Tuning a nanobody against a cyanobacterial carbon dioxide concentrating mechanism protein

Our starting design is a 126-residue nanobody, set against a loop and a neighbouring strand of a carbon dioxide concentrating mechanism protein from Cyanophyceae. Every structure and binding outcome here is computed, with nothing measured.

The target: MGAYSNVQDGAVIHGDPGQPTVLADYVTVGHRAVIHSAHIERGCLIGIGAIVLNGVRIGAGSTIGAGAVVTKDVPPQSLVLGIPGKVVRAVTETDVAEQIAHAQKYHQLALAHAGRGTTLGFEAHP

The starting nanobody: DVQLVESGGGLVQAGGSLRLSCAASGFTISDSNTYWGRQAPGKGREWVSGIFAEGGGKAYASSVKGRFTISRDNAKNTLYLQMNNLKPEDTALYYCVKQPDDDDEDDDDSYGGYYWGQGTQVTVSS

The predicted pose of the binder on its target:
């Protein structure tokens, strides 16, 4: 898992043998999202309740909308919505920067809570 | 039928420039999400750039940002990639790519598939 990446409550991160899930730097995985044997590139946001299926590579700076089901590779800086997920438009450079900044802030909050013996929610299952 | 015909590839020295063209038929380029992809020798395909349907913006892979510019000419139904400051690692077969339309896509089979052209070779010598 890359630097400043975070996985929110109820998210499930799983990888089959020989097909691990890989999260690059500054990745945010939203509440109850499911990622299975996928590669999530730098600065991506995986929306609340989204599902990313086996073998998918999500290009850097992309946003997966809440509840989307991603079945195919996603180009960089792409907003994906729906079931099945479709790229609908670009994610702007400003939005990419905000996603990265949000991941940095969330990571700092998580470290502060862990240092005081409190946990914000369930961690991903093994 | 969707057809994508790439041209403009060739041999160029590092630091040089090329402009790739993609003649599109069977759809209106301004109403579609279209992309350039590439495949270097011995590697998988990767996304290079995207230009989205009217108002949706443009996206670039981090490795080409600032050097490559995607554009289209709606009157000619043609997609372009201007490649400047070329590097040996840009050597690849370059493909024009179209995202399937929602309303005539076969969601049942594959959750949508992209249309890829035959490609045009770009070789950058050092």
């Amino acid at each position: 898992m890359g630097a400043y990446s975070n996985v929110q409550d109820g998210a499930v991160i799983h990888g089959d043998p020989g097909q691990p899930t890989v999260l690059a730097d500054y990745v945010t995985v939203g509440h109850r999202a499911v990622i299975h044997s996928a590669h999530i590139e730098r600065g991506c946001l995986i929306g609340i309740g989204a599902i990313v299926l086996n073998g998918v590579r999500i290009g850097a700076g992309s946003t997966i909308g809440a509840g989307a089901v991603v079945t195919k590779d996603v180009p960089p800086q792409s907003l994906v919505l729906g079931i099945p997920g479709k790229v609908v438009r670009a994610v702007t450079e400003t939005d990419v920067a905000e996603q990265i900044a949000h991941a940095q802030k969330y990571h700092q909050l998580a470290l502060a809570h862990a240092g005081r013996g409190t946990t914000l929610g369930f961690e991903a299952h093994p | 039928d969707v057809q994508l015909v790439e041209s403009g590839g060739g041999l160029v020295q590092a630091g040089g420039s090329l402009r790739l063209s993609c003649a599109a038929s069977g759809f209106t380029i301004s109403d579609s999400n279209t992309y350039w992809g590439r495949q270097a020798p011995g590697k998988g395909r990767e996304w290079v750039s995207g230009i989205f349907a009217e108002g949706g913006g443009k996206a670039y892979a981090s490795s080409v940002k600032g050097r490559f510019t995607i554009s289209r000419d709606n009157a000619k139904n043609t997609l372009y990639l201007q490649m400047n400051n070329l590097k040996p690692e840009d050597t690849a077969l370059y493909y024009c790519v179209k995202q399937p339309d929602d309303d005539d896509e076969d969601d049942d089979d594959s959750y949508g598939g992209y249309y890829w052209g035959q490609g045009t070779q770009v070789t950058v010598s050092s």

Numbering is sequential along each chain, not by an antibody scheme. On the target's loop, Pro75 meets the binder's Tyr35 and Trp47, Pro76 also meets Trp47, and Gln77 meets Ala59 and Lys65. Along the target's strand, the backbone of Val87 hydrogen-bonds with the binder's Asn33 and Gln99, while Phe52 lies against Val87, Arg89 and Ala90. The binder's Gly56 pairs backbone to backbone with Ala90, and its Lys65 forms a salt bridge to the target's helical Glu93. Each trial changes the best design so far, which we call the incumbent.

We begin with p.Tyr114His in CDR3, and computed binding goes down sharply. The tyrosine only grazes the target's Asp73, Pro75 and Val87, yet with histidine the model finds no dependable placement for the nanobody. Such light contacts don't explain so large a loss.

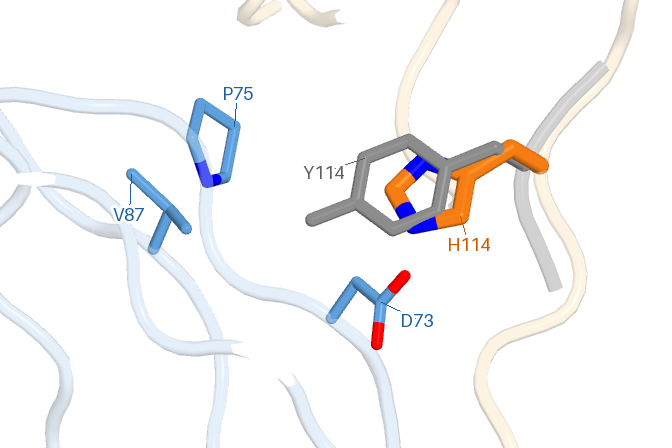
Close-up of p.Tyr114His near target Asp73, Pro75 and Val87, with the old side chain gray, the new one orange and target residues blue. Only one of the repeated predictions is pictured each time, with dashes for its possible hydrogen bonds; the text counts only contacts that most of the models share.

Trial 2, p.Gln99Leu in CDR3, comes out far behind in the prediction. Glutamine both touches the target's Val87 and hydrogen-bonds to its backbone. Leucine's side chain cannot make that bond, which may be why no convincing complex emerges.

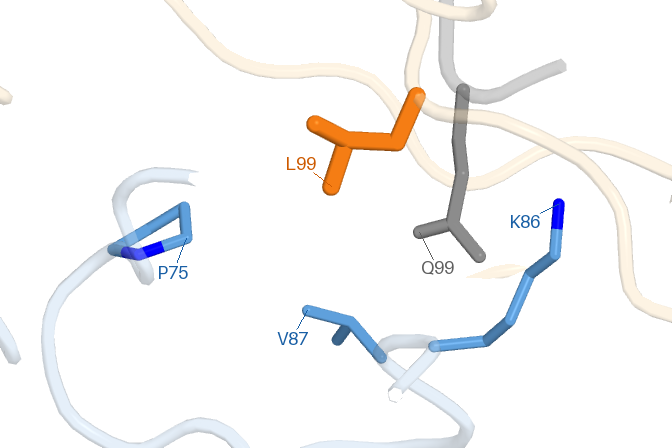
The change p.Gln99Leu, with target Pro75, Lys86 and Val87.

With p.Tyr35His in CDR1, the modelled interaction gets much weaker. Tyrosine rests on the target's Pro75, a common pairing of aromatic ring and proline. Histidine, smaller and more polar, probably covers it less well, and the binding position becomes uncertain.

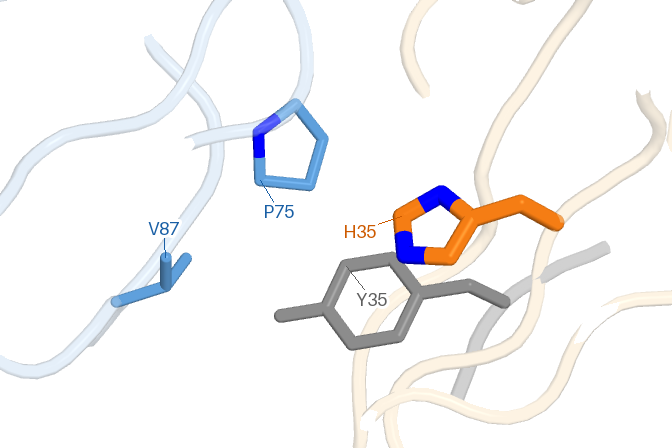
The change p.Tyr35His, beside target Pro75 and Val87.

Trial 4, p.Asn33Phe in CDR1, is predicted to impair binding severely. A bulky ring replaces the amide that bonds to the target's Val87 backbone, and no reliable arrangement is found. Lost bonding and crowding are both plausible causes.

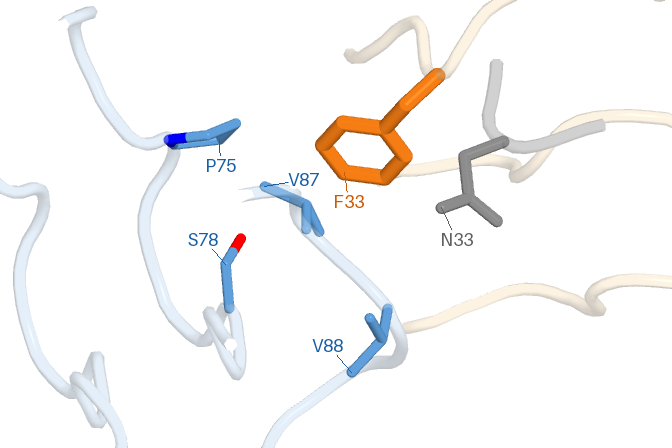
The change p.Asn33Phe, among target Pro75, Ser78, Val87 and Val88.

Next is p.Ala59Thr in CDR2, and computed binding goes up. Alanine touches the target's Gln77; threonine also reaches Ala90, perhaps filling the space between loop and strand. Elsewhere, the binder's Gly112 gains a backbone-to-backbone bond with the target's Asp73, and Tyr114 settles against that residue, although Lys65 loses its hydrogen bond to Gln77. This design becomes the incumbent.

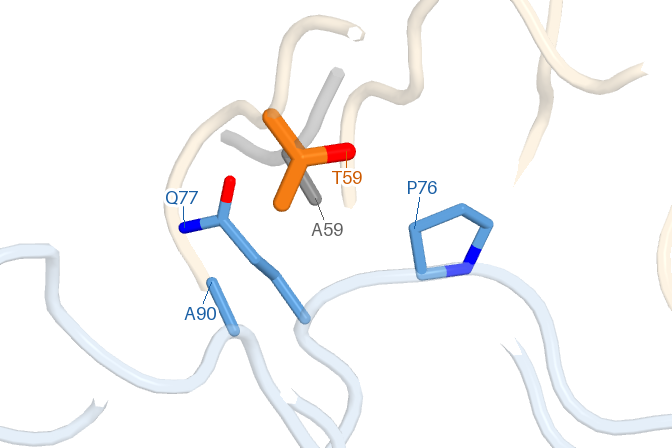
The change p.Ala59Thr, with target Pro76, Gln77 and Ala90.

Trial 6, p.Lys58Thr/p.Gly112Asn, leaves computed binding about level. In CDR2, either residue at 58 merely brushes the target's Ala90. In CDR3, Asn112 touches and hydrogen-bonds to the target's Asp73, replacing glycine's backbone bond in what looks like an even trade. Neither change is kept.

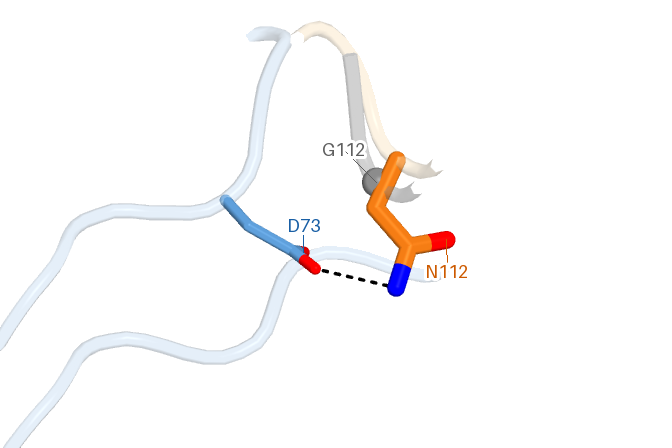
The change p.Gly112Asn, next to target Asp73.

Trial 7, p.Thr59Leu, comes out behind in the prediction. Leucine gives up threonine's contacts with the target's Gln77 and Ala90 and leans on Pro76 instead. It seems too long for threonine's niche, so Thr59 stays.

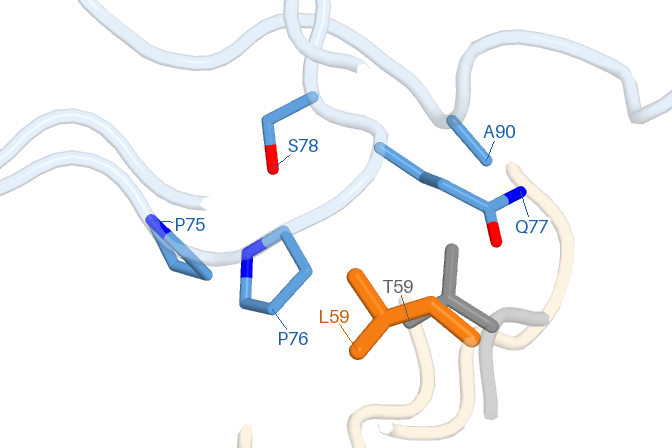
The change p.Thr59Leu, near target Pro76, Gln77 and Ala90.

With p.Asn33Ile/p.Gln99Leu, computed binding goes down steeply. Both new side chains touch the target's Val87, and Leu99 reaches Pro75, but the old hydrogen bonds to the Val87 backbone are gone, as is the bond from the binder's Gly112 to Asp73. Greasy contact apparently cannot replace polar partners for a strand's backbone. Since Leu99 already fared badly alone, we cannot say what Ile33 costs.

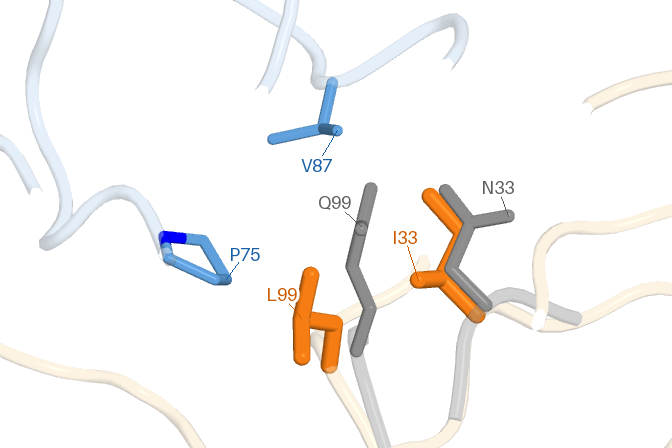
The changes p.Asn33Ile/p.Gln99Leu, with target Pro75 and Val87.

Trial 9, p.Tyr114Phe, is predicted to impair binding. In the incumbent, tyrosine lies against the target's Asp73 and Pro75 and hydrogen-bonds to the Asp73 backbone. Phenylalanine retains only Pro75, and the binder's Gly112 lets go of Asp73 too. The hydroxyl therefore seems to help secure this part of CDR3.

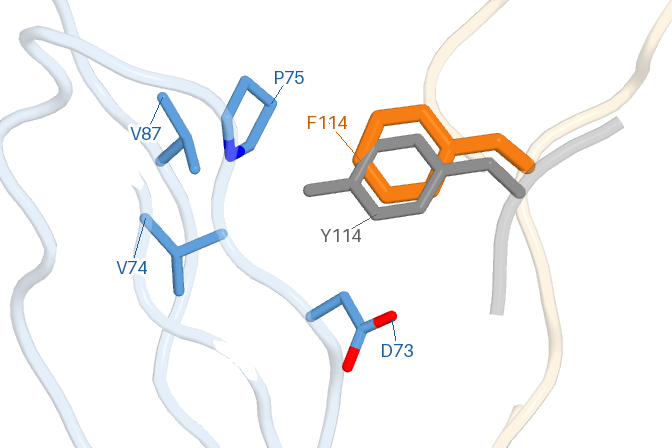
The change p.Tyr114Phe, alongside target Asp73, Val74, Pro75 and Val87.

For p.Phe52Tyr/p.Tyr114Thr, the modelled interaction gets far weaker, with no trustworthy placement. CDR2's Phe52 gains a hydroxyl where it meets the target's Val87, Arg89 and Ala90, while position 114 loses the ring that spans Asp73 and Pro75. Either could be responsible.

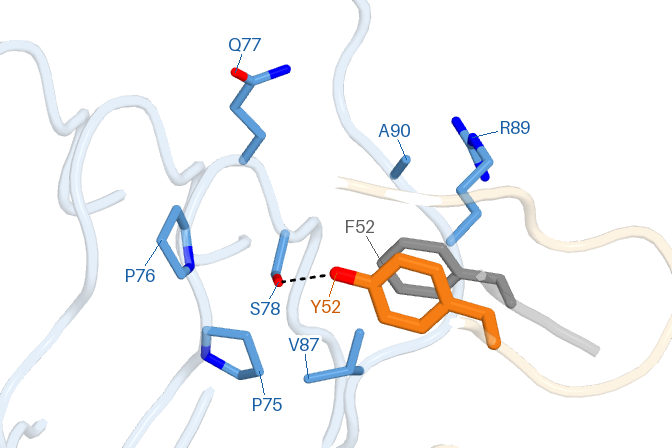
The change p.Phe52Tyr, with target residues including Val87, Arg89 and Ala90.

Trial 11, p.Glu105Tyr/p.Gly112Asn in CDR3, comes out ahead in the prediction. Glutamate hardly reaches the target's Lys72, whereas tyrosine spreads across Lys72, Pro84, Gly85 and Lys86. Asn112 trades glycine's backbone bond for contact with the target's Lys72 and Asp73, and the binder's Gln99 stops packing against Val87. The broad new aromatic contact is a tempting explanation, since Asn112 brought no gain alongside Thr58, but neither change is tested alone. Both enter the incumbent.

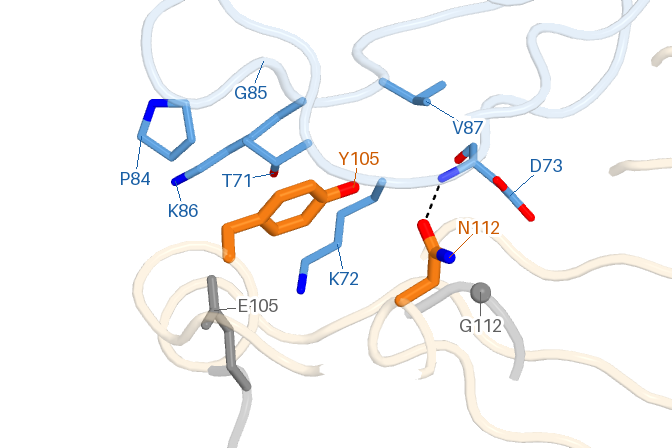
The changes p.Glu105Tyr/p.Gly112Asn, with target Lys72, Asp73, Pro84, Gly85 and Lys86.

Trial 12, p.Asp106Glu in CDR3, makes little difference to computed binding. Aspartate just skims the target's Pro84, and glutamate finds no lasting partner. The charge is preserved at a seemingly peripheral position, and the incumbent stands.

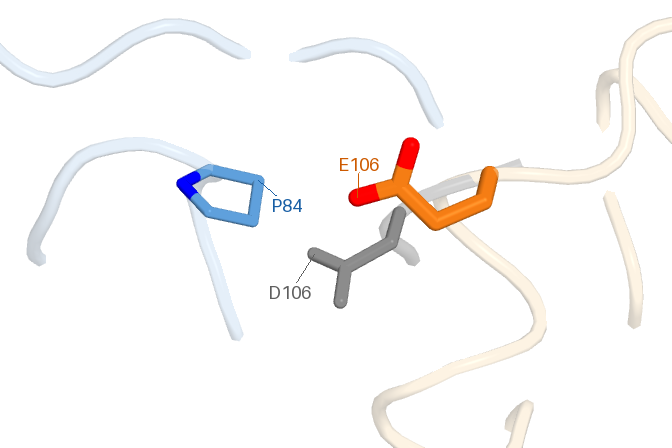
The change p.Asp106Glu, near target Pro84.

With p.Thr59Gly/p.Asp109Ser, computed binding goes down a long way. Threonine, by now resting only on the target's Gln77, gives way to a glycine that scarcely touches Pro76 and Gln77. In CDR3, Ser109 grazes the target's Thr71 and Lys72, where aspartate had no stable contact. The binder's Tyr60 gains a backbone bond to Gln77, but lost packing or a floppier CDR2 may outweigh it; the serine's share is unknown.

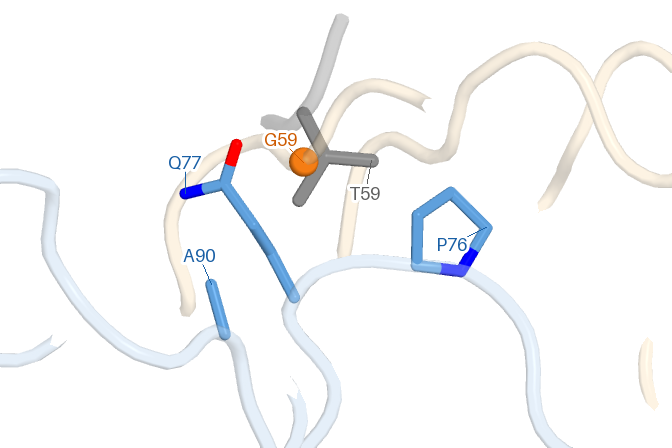
The change p.Thr59Gly, with target Pro76, Gln77 and Ala90.

Trial 14, p.Thr59Ala/p.Tyr105Asp, is predicted to impair binding. Alanine still touches the target's Gln77, but aspartate abandons tyrosine's whole patch on Lys72 and Pro84 to Lys86, despite the lysines' opposite charge. That points toward position 105, though alanine also trailed threonine earlier and may contribute.

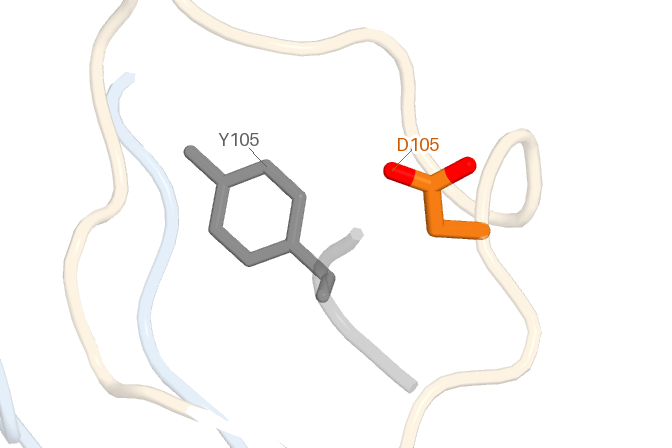
The change p.Tyr105Asp, with no target residue close enough to be drawn.

Then we have p.Phe52Lys, for which the modelled interaction gets much weaker and no credible complex forms. Phenylalanine covers the target's Val87, Arg89 and Ala90. Lysine likely suits this site poorly, lacking a flat nonpolar face and bringing positive charge near the arginine.

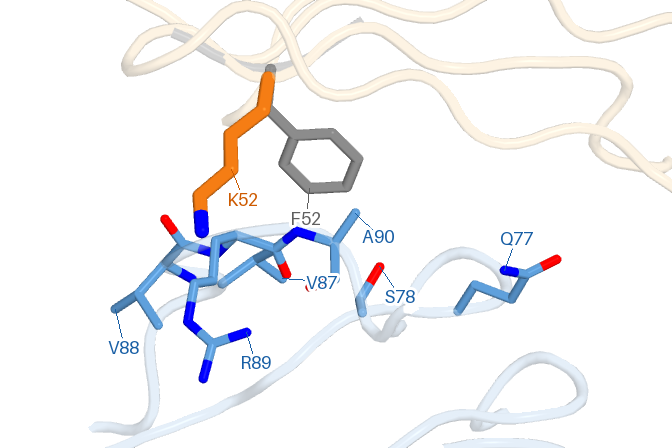
The change p.Phe52Lys, beside target Val87, Val88, Arg89 and Ala90.

Trial 16, p.Tyr105Phe/p.Tyr114Arg, comes out far behind in the prediction, without a settled binding position. Position 105 keeps a ring but sheds its hydroxyl, while arginine displaces the tyrosine holding the target's Asp73 and Pro75. The earlier losses at 114 make arginine suspect, but don't clear Phe105.

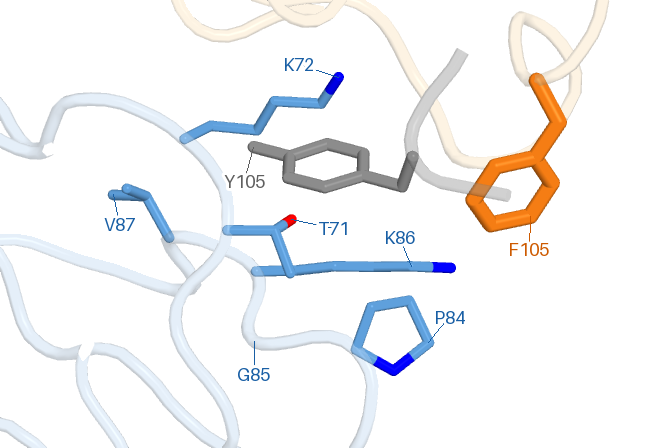
The change p.Tyr105Phe, with target Lys72, Pro84, Gly85 and Lys86.

With p.Asn33Met, computed binding goes down. Methionine touches the target's Val88 but forfeits asparagine's bond to the Val87 backbone. Every replacement tried here lacks that amide, which suggests the bond matters more than added nonpolar surface.

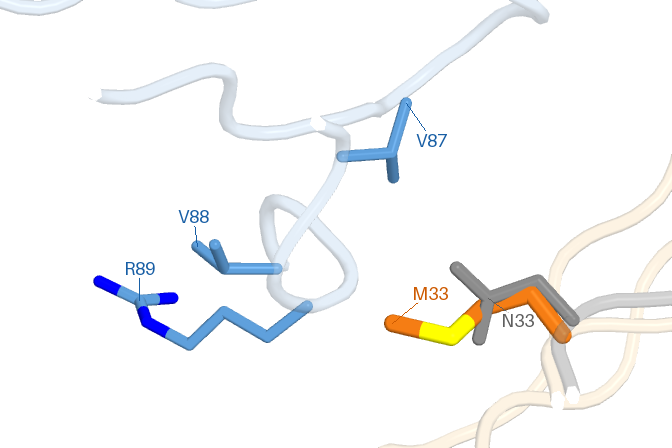
The change p.Asn33Met, near target Val87, Val88 and Arg89.

Trial 18, p.Tyr35Trp, is predicted to improve binding. Tryptophan keeps tyrosine's contact with the target's Pro75 and extends to Val87. The binder's Gln99 packs against Val87 again and Asn112 gains a hydrogen bond to Asp73, though Tyr105 slips off Lys86. Taken with histidine's result, this suggests the site rewards a broad, largely nonpolar ring. Trp35 is kept.

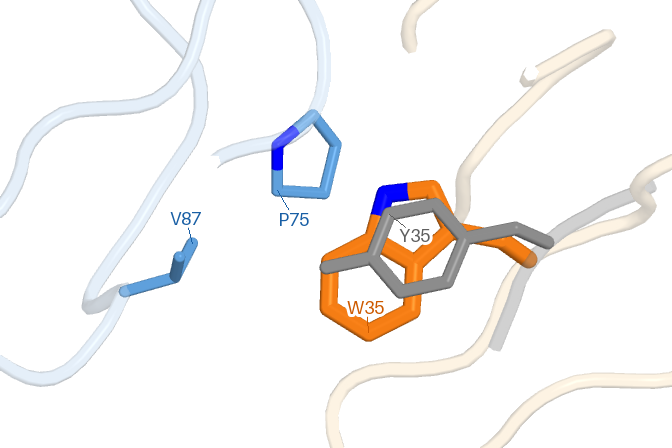
The change p.Tyr35Trp, with target Pro75 and Val87.

That makes p.Tyr35Trp/p.Ala59Thr/p.Glu105Tyr/p.Gly112Asn the best design overall. It comes out far ahead of the start in the prediction, although confidence in its modelled interface is only moderate.

The final nanobody: DVQLVESGGGLVQAGGSLRLSCAASGFTISDSNTWWGRQAPGKGREWVSGIFAEGGGKTYASSVKGRFTISRDNAKNTLYLQMNNLKPEDTALYYCVKQPDDDDYDDDDSYNGYYWGQGTQVTVSS

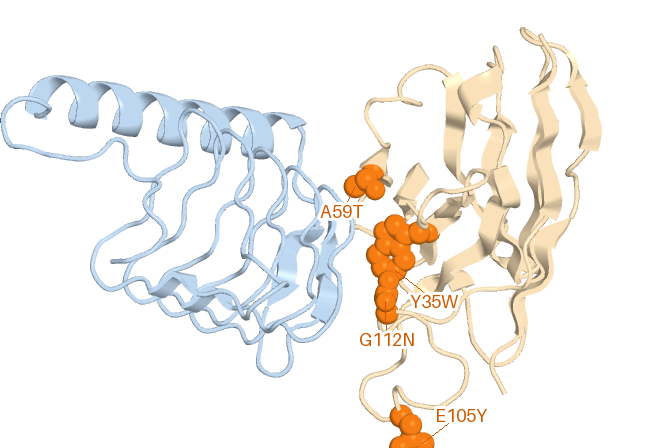
The whole final complex, with the target pale blue, the binder pale orange and side chains that differ from the start as orange spheres.

So what does this target want? The predictions favor aromatic cover for its Pro75 and Val87, with tryptophan at binder position 35 and phenylalanine at 52. They favor amides, Asn33 and Gln99, to meet the Val87 backbone, and tyrosine at 114 to lie on Pro75 while bonding to the Asp73 backbone. Beside the target's Gln77, a compact threonine at 59 does best. Tyr105 and Asn112 are favored as a pair near the target's Lys72 and Asp73, though Tyr105 is not among the final model's main contacts. The binder's Trp47, Gly56 and Lys65 also hold the interface, but are never varied.

The predictions argue against nonpolar replacements at 33 or 99, histidine at 35, lysine at 52, leucine at 59 and any loss of Tyr114; glycine at 59 and aspartate at 105 are suspect too, though tested only with other changes. They favor enlarging nonpolar contact where there is room, while keeping the side chains that hydrogen-bond to the target's backbone.